# Nanobody mutations at the surface of a Pinibacter colicin immunity protein

This site on a colicin immunity protein from Pinibacter poses a mixed chemical problem. Acidic side chains and a lysine lie among exposed aromatic and aliphatic groups, so a binder must cover nonpolar surface while leaving each charge with either water or a polar partner.

Target sequence: MLEYFGLIEKRMIINKLKKLLNNALISSREERILIIKEFQHAVWEDDSIEDENINDILTDAAYIFDFYEPNEEWRKEDPSYYGDERLIKEITQALQKLE

Starting nanobody sequence: QVQLVESGGGLVQAGGSLRLSCAASGRTLSDKSVGWFRQAQGKEREFVATIIWRSGTTYYTNSVKGRFTISRDDATNTVYLQMNSLKPEDTAIYYCAAIYMSSRSFVYRPEFYDYWGQGTQVTVSS

In silico complex, binder last:
């Protein structure tokens, strides 16, 4: 019984994270930023995901989201940062990998 | 869970120096950028400096450039703020904070920081 409820909870967290990413795709820039921050917080604070492949996909996405810079002039100063086009691409690619 | 503890504050005469420390316990700071903010009495918390964990890139507010230096010691999981040529206007409670999203648009803004220390008082007498 406890094992069954644990599996439901693990599936619920993965579904929550996928829902955050889907919502980010259809949201405004300002809303997307807040959703991405919520996604990162959930990924980095949650130790419950045991599947190494799923965990790698989620942590890779959370890591790369660190480098989003919406200000074009500041992107020109540091090419390691990216703008809205790549952010959407990275979200989409993370979702495709989780299918 | 990351816990941040500031130390090194105190009373110093104008022109003097202090070194603030921000020590982390729990999870490491290796995946987080660390910033310093300050809050003078009756004012809003303002950005002072940030060091980006991956690149070591630093940002400073204009009023402290050339006087303050932020640095990181990975061996001790500690971030330092060396404050030279202190002025009475630098008097404030200094807070360290940690943030995931490390681009310049976010590191200046206290509402995007995920973890905060309790603060350490710096008082610069004229």
């Amino acid at each position: 019984m406890l094992e069954y409820f644990g599996l439901i909870e693990k599936r619920m967290i993965i579904n929550k994270l996928k829902k955050l990413l889907n919502n980010a795709l259809i949201s405004s820039r300002e809303e997307r930023i807040l959703i991405i921050k919520e996604f990162q917080h959930a990924v980095w604070e949650d130790d419950s995901i045991e599947d190494e492949n799923i965990n790698d996909i989620l942590t890779d996405a959370a890591y790369i989201f660190d480098f989003y810079e919406p200000n074009e002039e500041w992107r020109k100063e540091d090419p390691s940062y990216y703008g809205d086009e790549r952010l959407i691409k990275e979200i989409t690619q993370a979702l495709q990998k989780l299918e | 869970q990351v816990q941040l503890v500031e130390s090194g504050g105190g009373l110093v005469q104008a022109g003097g120096s202090l070194r603030l420390s921000c020590a982390a316990s729990g999870r490491t700071l290796s995946d987080k950028s660390v910033g310093w903010f300050r809050q003078a009495q009756g004012k809003e918390r303002e950005f002072v400096a940030t060091i980006i964990w991956r690149s070591g890139t630093t940002y400073y507010t204009n009023s402290v450039k050339g006087r303050f230096t932020i640095s990181r010691d990975d061996a001790t999981n500690t971030v330092y703020l060396q404050m030279n040529s202190l002025k009475p206007e630098d008097t404030a409670i200094y807070y360290c904070a940690a943030i995931y999203m490390s681009s310049r648009s976010f590191v200046y803004r206290p509402e995007f920081y995920d973890y905060w220390g309790q603060g350490t008082q710096v008082t610069v007498s004229s």

All structures and outcomes here are computed predictions, and none has been tested experimentally. Residues are numbered sequentially along each chain, without an antibody numbering scheme. Each design adds a mutation to the reference, the best design so far, and is compared with it. The starting nanobody is the first reference and makes most of its contacts through its third binding loop, CDR3.

(1) S103V replaces a CDR3 serine that hydrogen bonds to the target's Tyr68 backbone and Glu69 and rests against Tyr81. For this variant, the predicted interface is far weaker. Valine lies against target Tyr68 and Tyr81 but forms neither bond, and binder Arg54 loses its bond to target Tyr63. Nonpolar contact probably cannot compensate for a hydroxyl that pairs with the target's backbone.

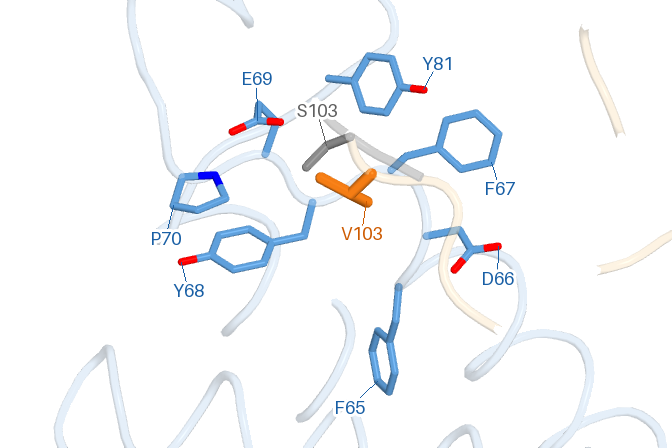
S103V near target Tyr68, Glu69 and Tyr81, with the old side chain gray, the new one orange and target residues blue. Only one of the repeated predictions is pictured each time, with dashes for its possible hydrogen bonds; the text follows the consensus of the predictions, so the two can differ.

(2) F106W enlarges a CDR3 ring that sits against target Ile33, Tyr68 and Pro70. The mutation is predicted to leave the nanobody binding less tightly. Tryptophan reaches the same residues, while hydrogen bonds elsewhere are lost at target Tyr63 and Glu69 and gained at the Asp66 backbone. The larger ring may fit this patch less well.

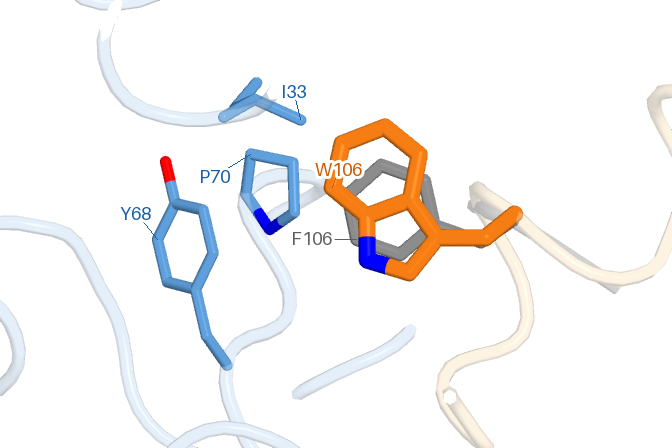
F106W beside target Ile33, Tyr68 and Pro70.

(3) D114S removes a CDR3 carboxylate that forms a salt bridge with target Lys37. This variant is expected to bind about the same, and is not kept. Serine only grazes target Lys37 and His41, but the backbone of binder Glu111 gains a hydrogen bond to the lysine, which may help offset the lost bridge.

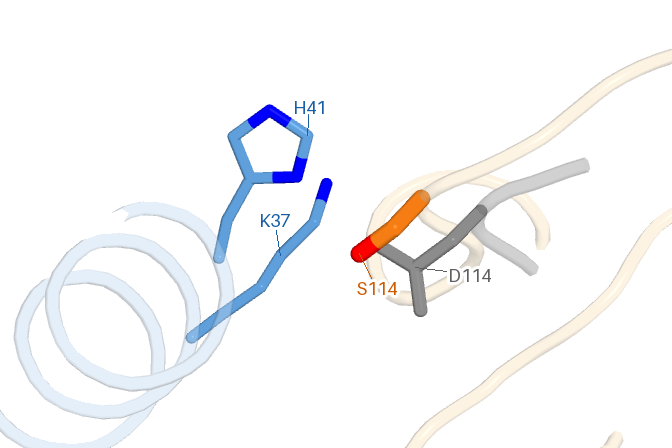
D114S beside target Lys37 and His41.

(4) Y115R replaces a CDR3 tyrosine that lies against target Glu45 and hydrogen bonds to it. Relative to the reference, predicted binding is essentially unchanged, so tyrosine stays. Arginine keeps the contact and forms a salt bridge with the same glutamate, apparently exchanging one polar interaction for another of similar value.

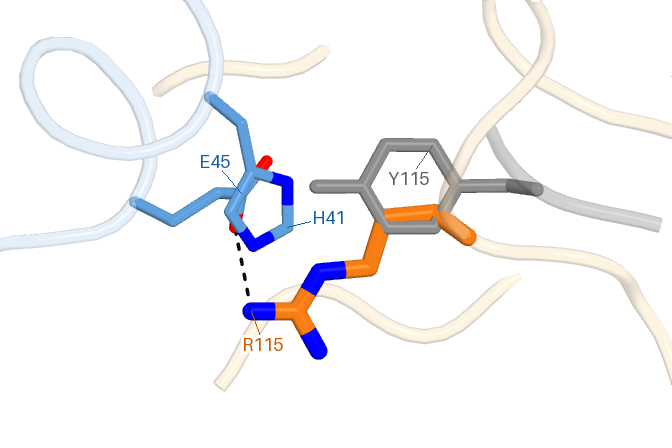
Y115R beside target His41 and Glu45.

(5) S102Y alters a CDR3 serine whose backbone hydrogen bonds to the target's Asp66 backbone and Tyr81. For this binder, computed association is disfavored relative to the reference. Tyrosine meets target Asp66, Phe67 and Tyr81, but the Tyr81 bond disappears and binder Arg54 leaves target Phe67. The ring seems to displace existing interactions as it makes its own.

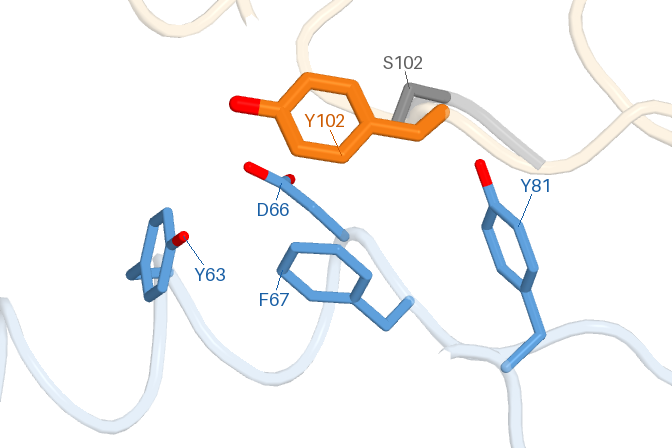
S102Y among target Tyr63, Asp66, Phe67 and Tyr81.

(6) S105R changes a CDR3 serine that bonds to target Glu69 through both backbone and hydroxyl, and touches Pro70 and Trp74. The predicted effect on binding is strongly unfavorable. The complex cannot be placed reliably, so the arginine's contacts are unknown. Although its charge complements the glutamate, it may be too long for the space serine occupies.

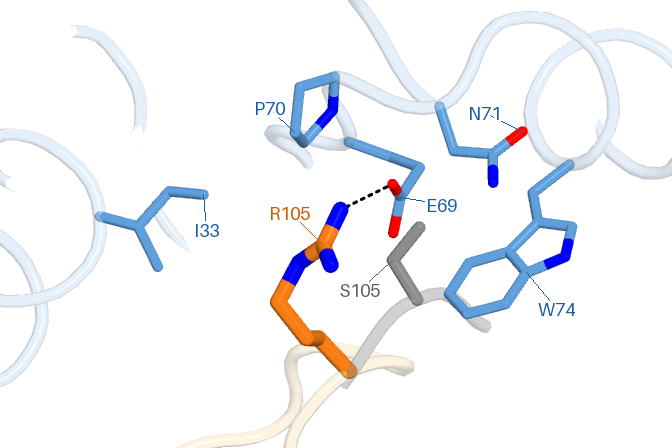
S105R with target Glu69, Pro70 and Trp74.

(7) F112D replaces a CDR3 phenylalanine that covers target Ile33 and Lys37 and bonds to the lysine through its backbone. The modelled interface of this variant is far weaker. Aspartate forms a salt bridge with target Lys37, but the nanobody shifts and its Asp114 loses the bridge to that residue. The likely cost is nonpolar contact given up for a charge pair that merely changes partners.

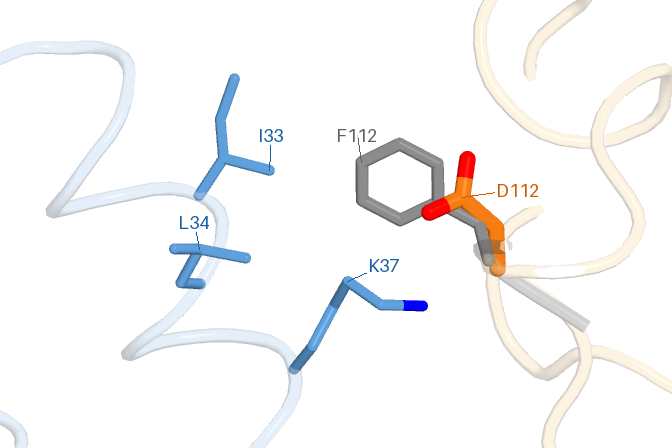
F112D beside target Ile33, Leu34 and Lys37.

(8) K32M removes the charge of a CDR1 lysine that has no persistent contact with the target. The mutation is predicted to leave the nanobody binding more tightly, and this design becomes the reference. Methionine has no persistent contact either. However, binder Arg27 gains a salt bridge with target Glu45 and a hydrogen bond to its backbone, while binder Arg54 and Ser103 lose some interactions. The benefit is presumably indirect, perhaps through the way CDR1 settles.

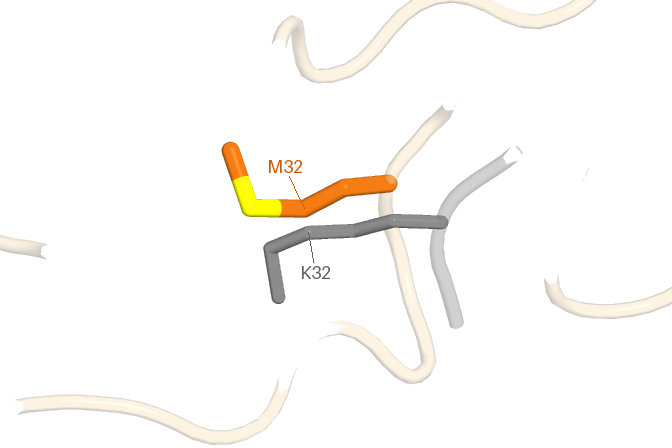
K32M, with no target residue close enough to be drawn.

(9) M101F, made on the K32M reference, replaces a CDR3 methionine resting on target Lys37. Predicted binding deteriorates. Phenylalanine reaches target Ile33, Ile36, Lys37 and Phe65, yet binder Arg27 loses its new interactions with target Glu45. The rigid ring may disturb the seating of the nanobody where flexible methionine adapts.

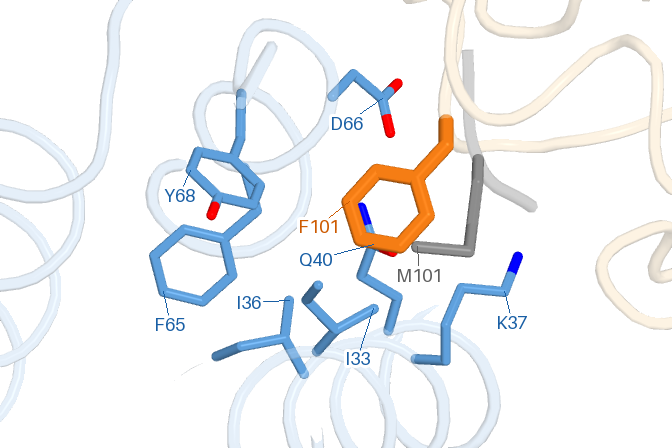
M101F among target Ile33, Ile36, Lys37 and Phe65.

(10) D31N converts a CDR1 aspartate lying against target Trp44 into its neutral amide. For this binder, computed association is favored, and D31N/K32M becomes the reference. Asparagine touches the same tryptophan and nothing changes elsewhere, so the contacts do not explain the gain. A neutral group may be easier to accommodate beside an aromatic ring on an acidic surface.

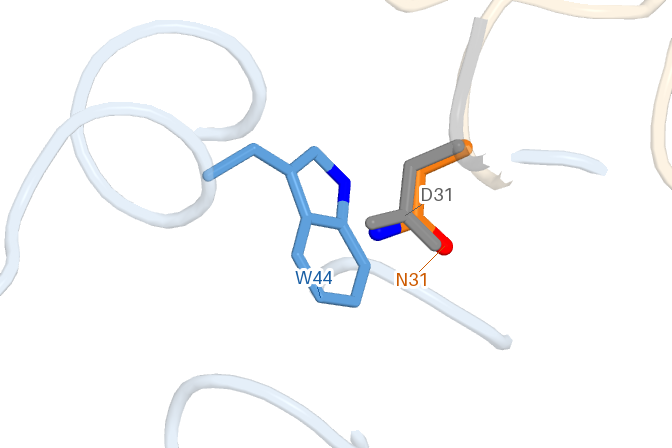
D31N beside target Trp44.

(11) S105L puts a nonpolar side chain in place of the serine that bonds to target Glu69 beside Pro70 and Trp74. The predicted effect is strongly unfavorable. Leucine touches target Ile33 and Pro70 without bonding to Glu69. Binder Arg104 also loses its backbone bond to that glutamate, and binder Phe106 leaves target Tyr68 and Pro70. Together with S105R, this suggests that the loop depends on a small hydrogen-bonding residue here.

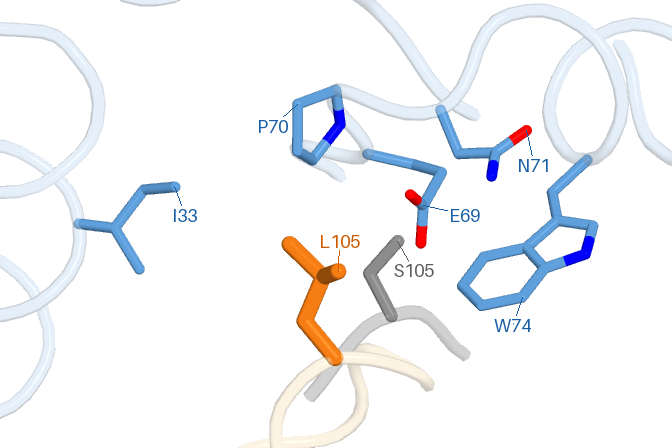
S105L near target Ile33, Glu69, Pro70 and Trp74.

(12) F106D substitutes a carboxylate for the ring that covers target Ile33, Tyr68 and Pro70. For this variant, the modelled interface is far weaker. Aspartate only brushes target Ile33, and binder Ser103 loses its bond to the target's Tyr68 backbone. A short, charged group probably cannot cover this nonpolar patch, which appears to suit phenylalanine better than either replacement.

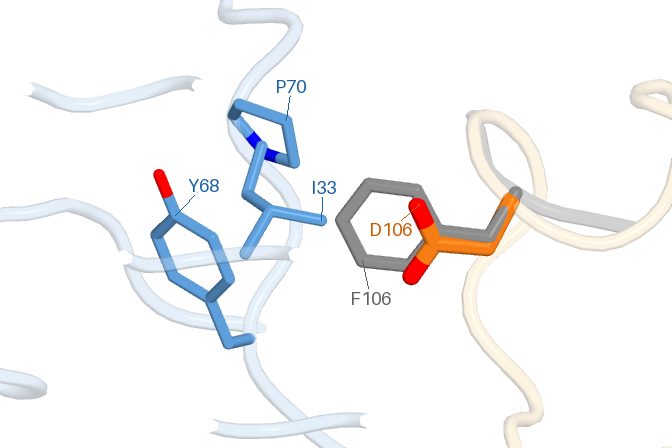
F106D beside target Ile33, Tyr68 and Pro70.

(13) S102A removes the hydroxyl of a serine that, in the current reference, hydrogen bonds to target Asp66 and, through its backbone, to Tyr81. The mutation is predicted to leave binding about as tight, and is not carried forward. Alanine still touches the aspartate and keeps the backbone bond to the tyrosine, suggesting that the hydroxyl is dispensable.

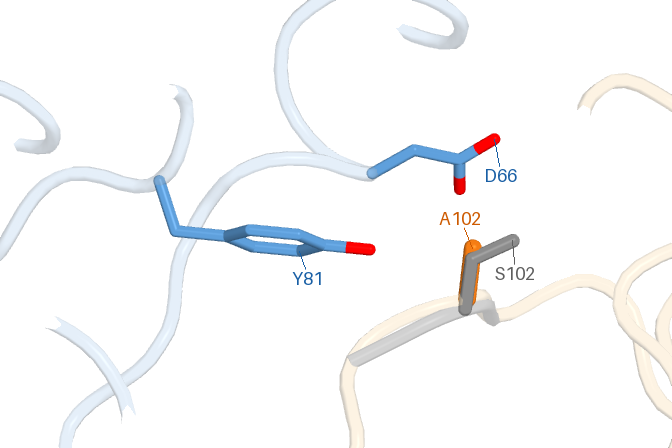
S102A beside target Asp66 and Tyr81.

(14) Y108S shortens a CDR3 tyrosine that leans on target Trp74. This variant is expected to bind about the same, and the reference stands. Serine makes no lasting target contact, and binder Phe112 no longer rests on target Lys37. The tyrosine may matter little because binder Arg104 and Ser105 also cover the tryptophan.

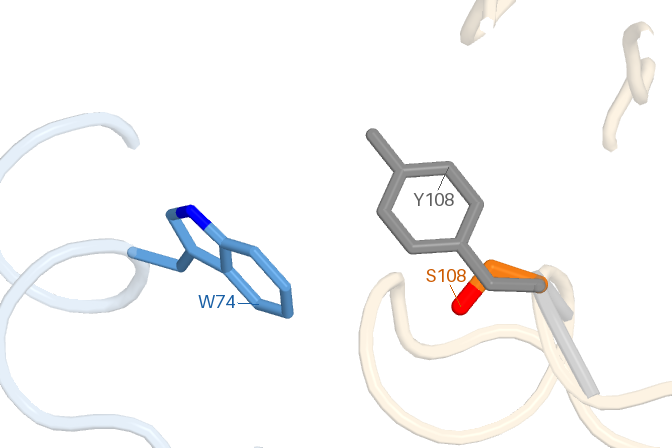
Y108S near target Trp74.

(15) S102Y, now made on D31N/K32M, replaces the serine bonded to target Asp66 and Tyr81. Relative to the reference, predicted binding deteriorates. Tyrosine touches the aspartate but keeps neither hydrogen bond. Since alanine is tolerated, bulk and the lost backbone bond are likelier causes than the missing serine hydroxyl.

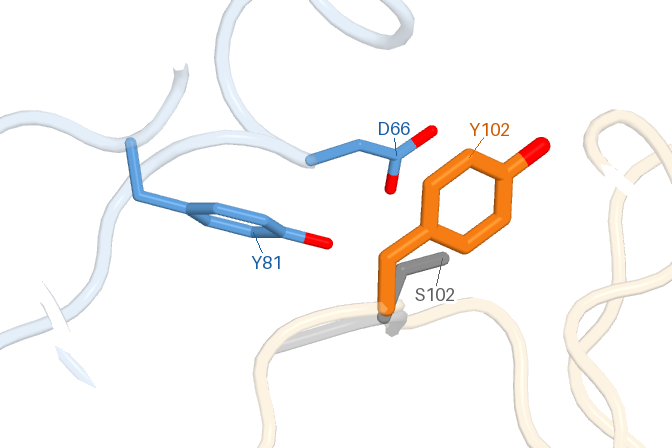
S102Y beside target Asp66 and Tyr81.

(16) M101F, also made on D31N/K32M, replaces the methionine lying on target Lys37. For this binder, computed association is strongly disfavored. The ring now rests on target Asp66 instead, and the hydrogen bond from binder Ser102 moves from that residue's side chain to its backbone. Phenylalanine fares worse in two different placements, which suggests that methionine's slim, flexible shape matters.

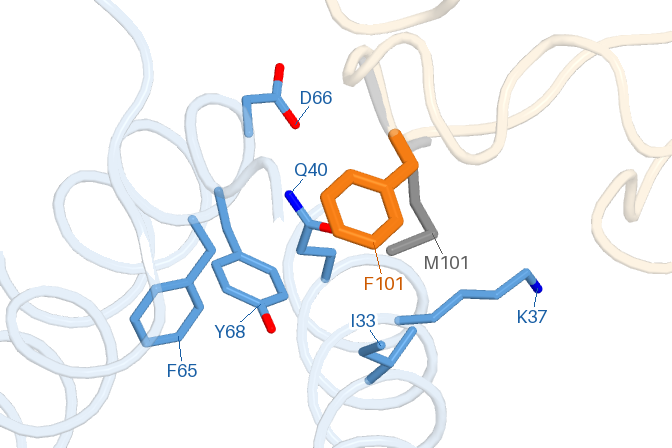
M101F near target Lys37, Phe65 and Asp66.

The best design overall is D31N/K32M. It is predicted to bind far better than the starting nanobody, and its interface is modelled with confidence.

Final sequence: QVQLVESGGGLVQAGGSLRLSCAASGRTLSNMSVGWFRQAQGKEREFVATIIWRSGTTYYTNSVKGRFTISRDDATNTVYLQMNSLKPEDTAIYYCAAIYMSSRSFVYRPEFYDYWGQGTQVTVSS

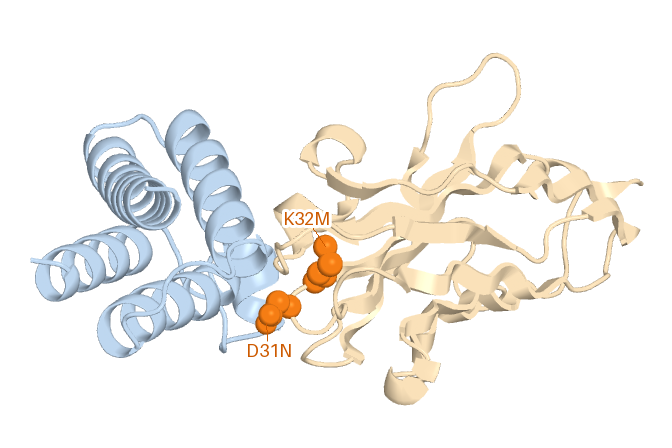
The final complex, with the target pale blue, the binder pale orange and the D31N/K32M side chains as orange spheres.

The predictions favor a binder whose CDR3 closely follows the target segment from Asp66 to Pro70. Serines suit binder positions 103 and 105, where they bond to the target's Tyr68 backbone and Glu69, respectively. Position 102 appears to need a small residue, either serine or alanine. Phenylalanines at binder positions 106 and 112 cover the nonpolar surface around target Ile33, and methionine at 101 lies against target Lys37. In CDR1, neutral Asn31 and Met32 are favored over the original charges, although neither adds a direct contact. Binder positions 108, 114 and 115 each tolerate the one substitution tried.

The predictions disfavor bulky side chains at binder positions 102 and 105, valine in place of serine at 103, an aromatic ring at 101, a larger ring at 106, and aspartate in place of either interface phenylalanine, even where it can form a salt bridge.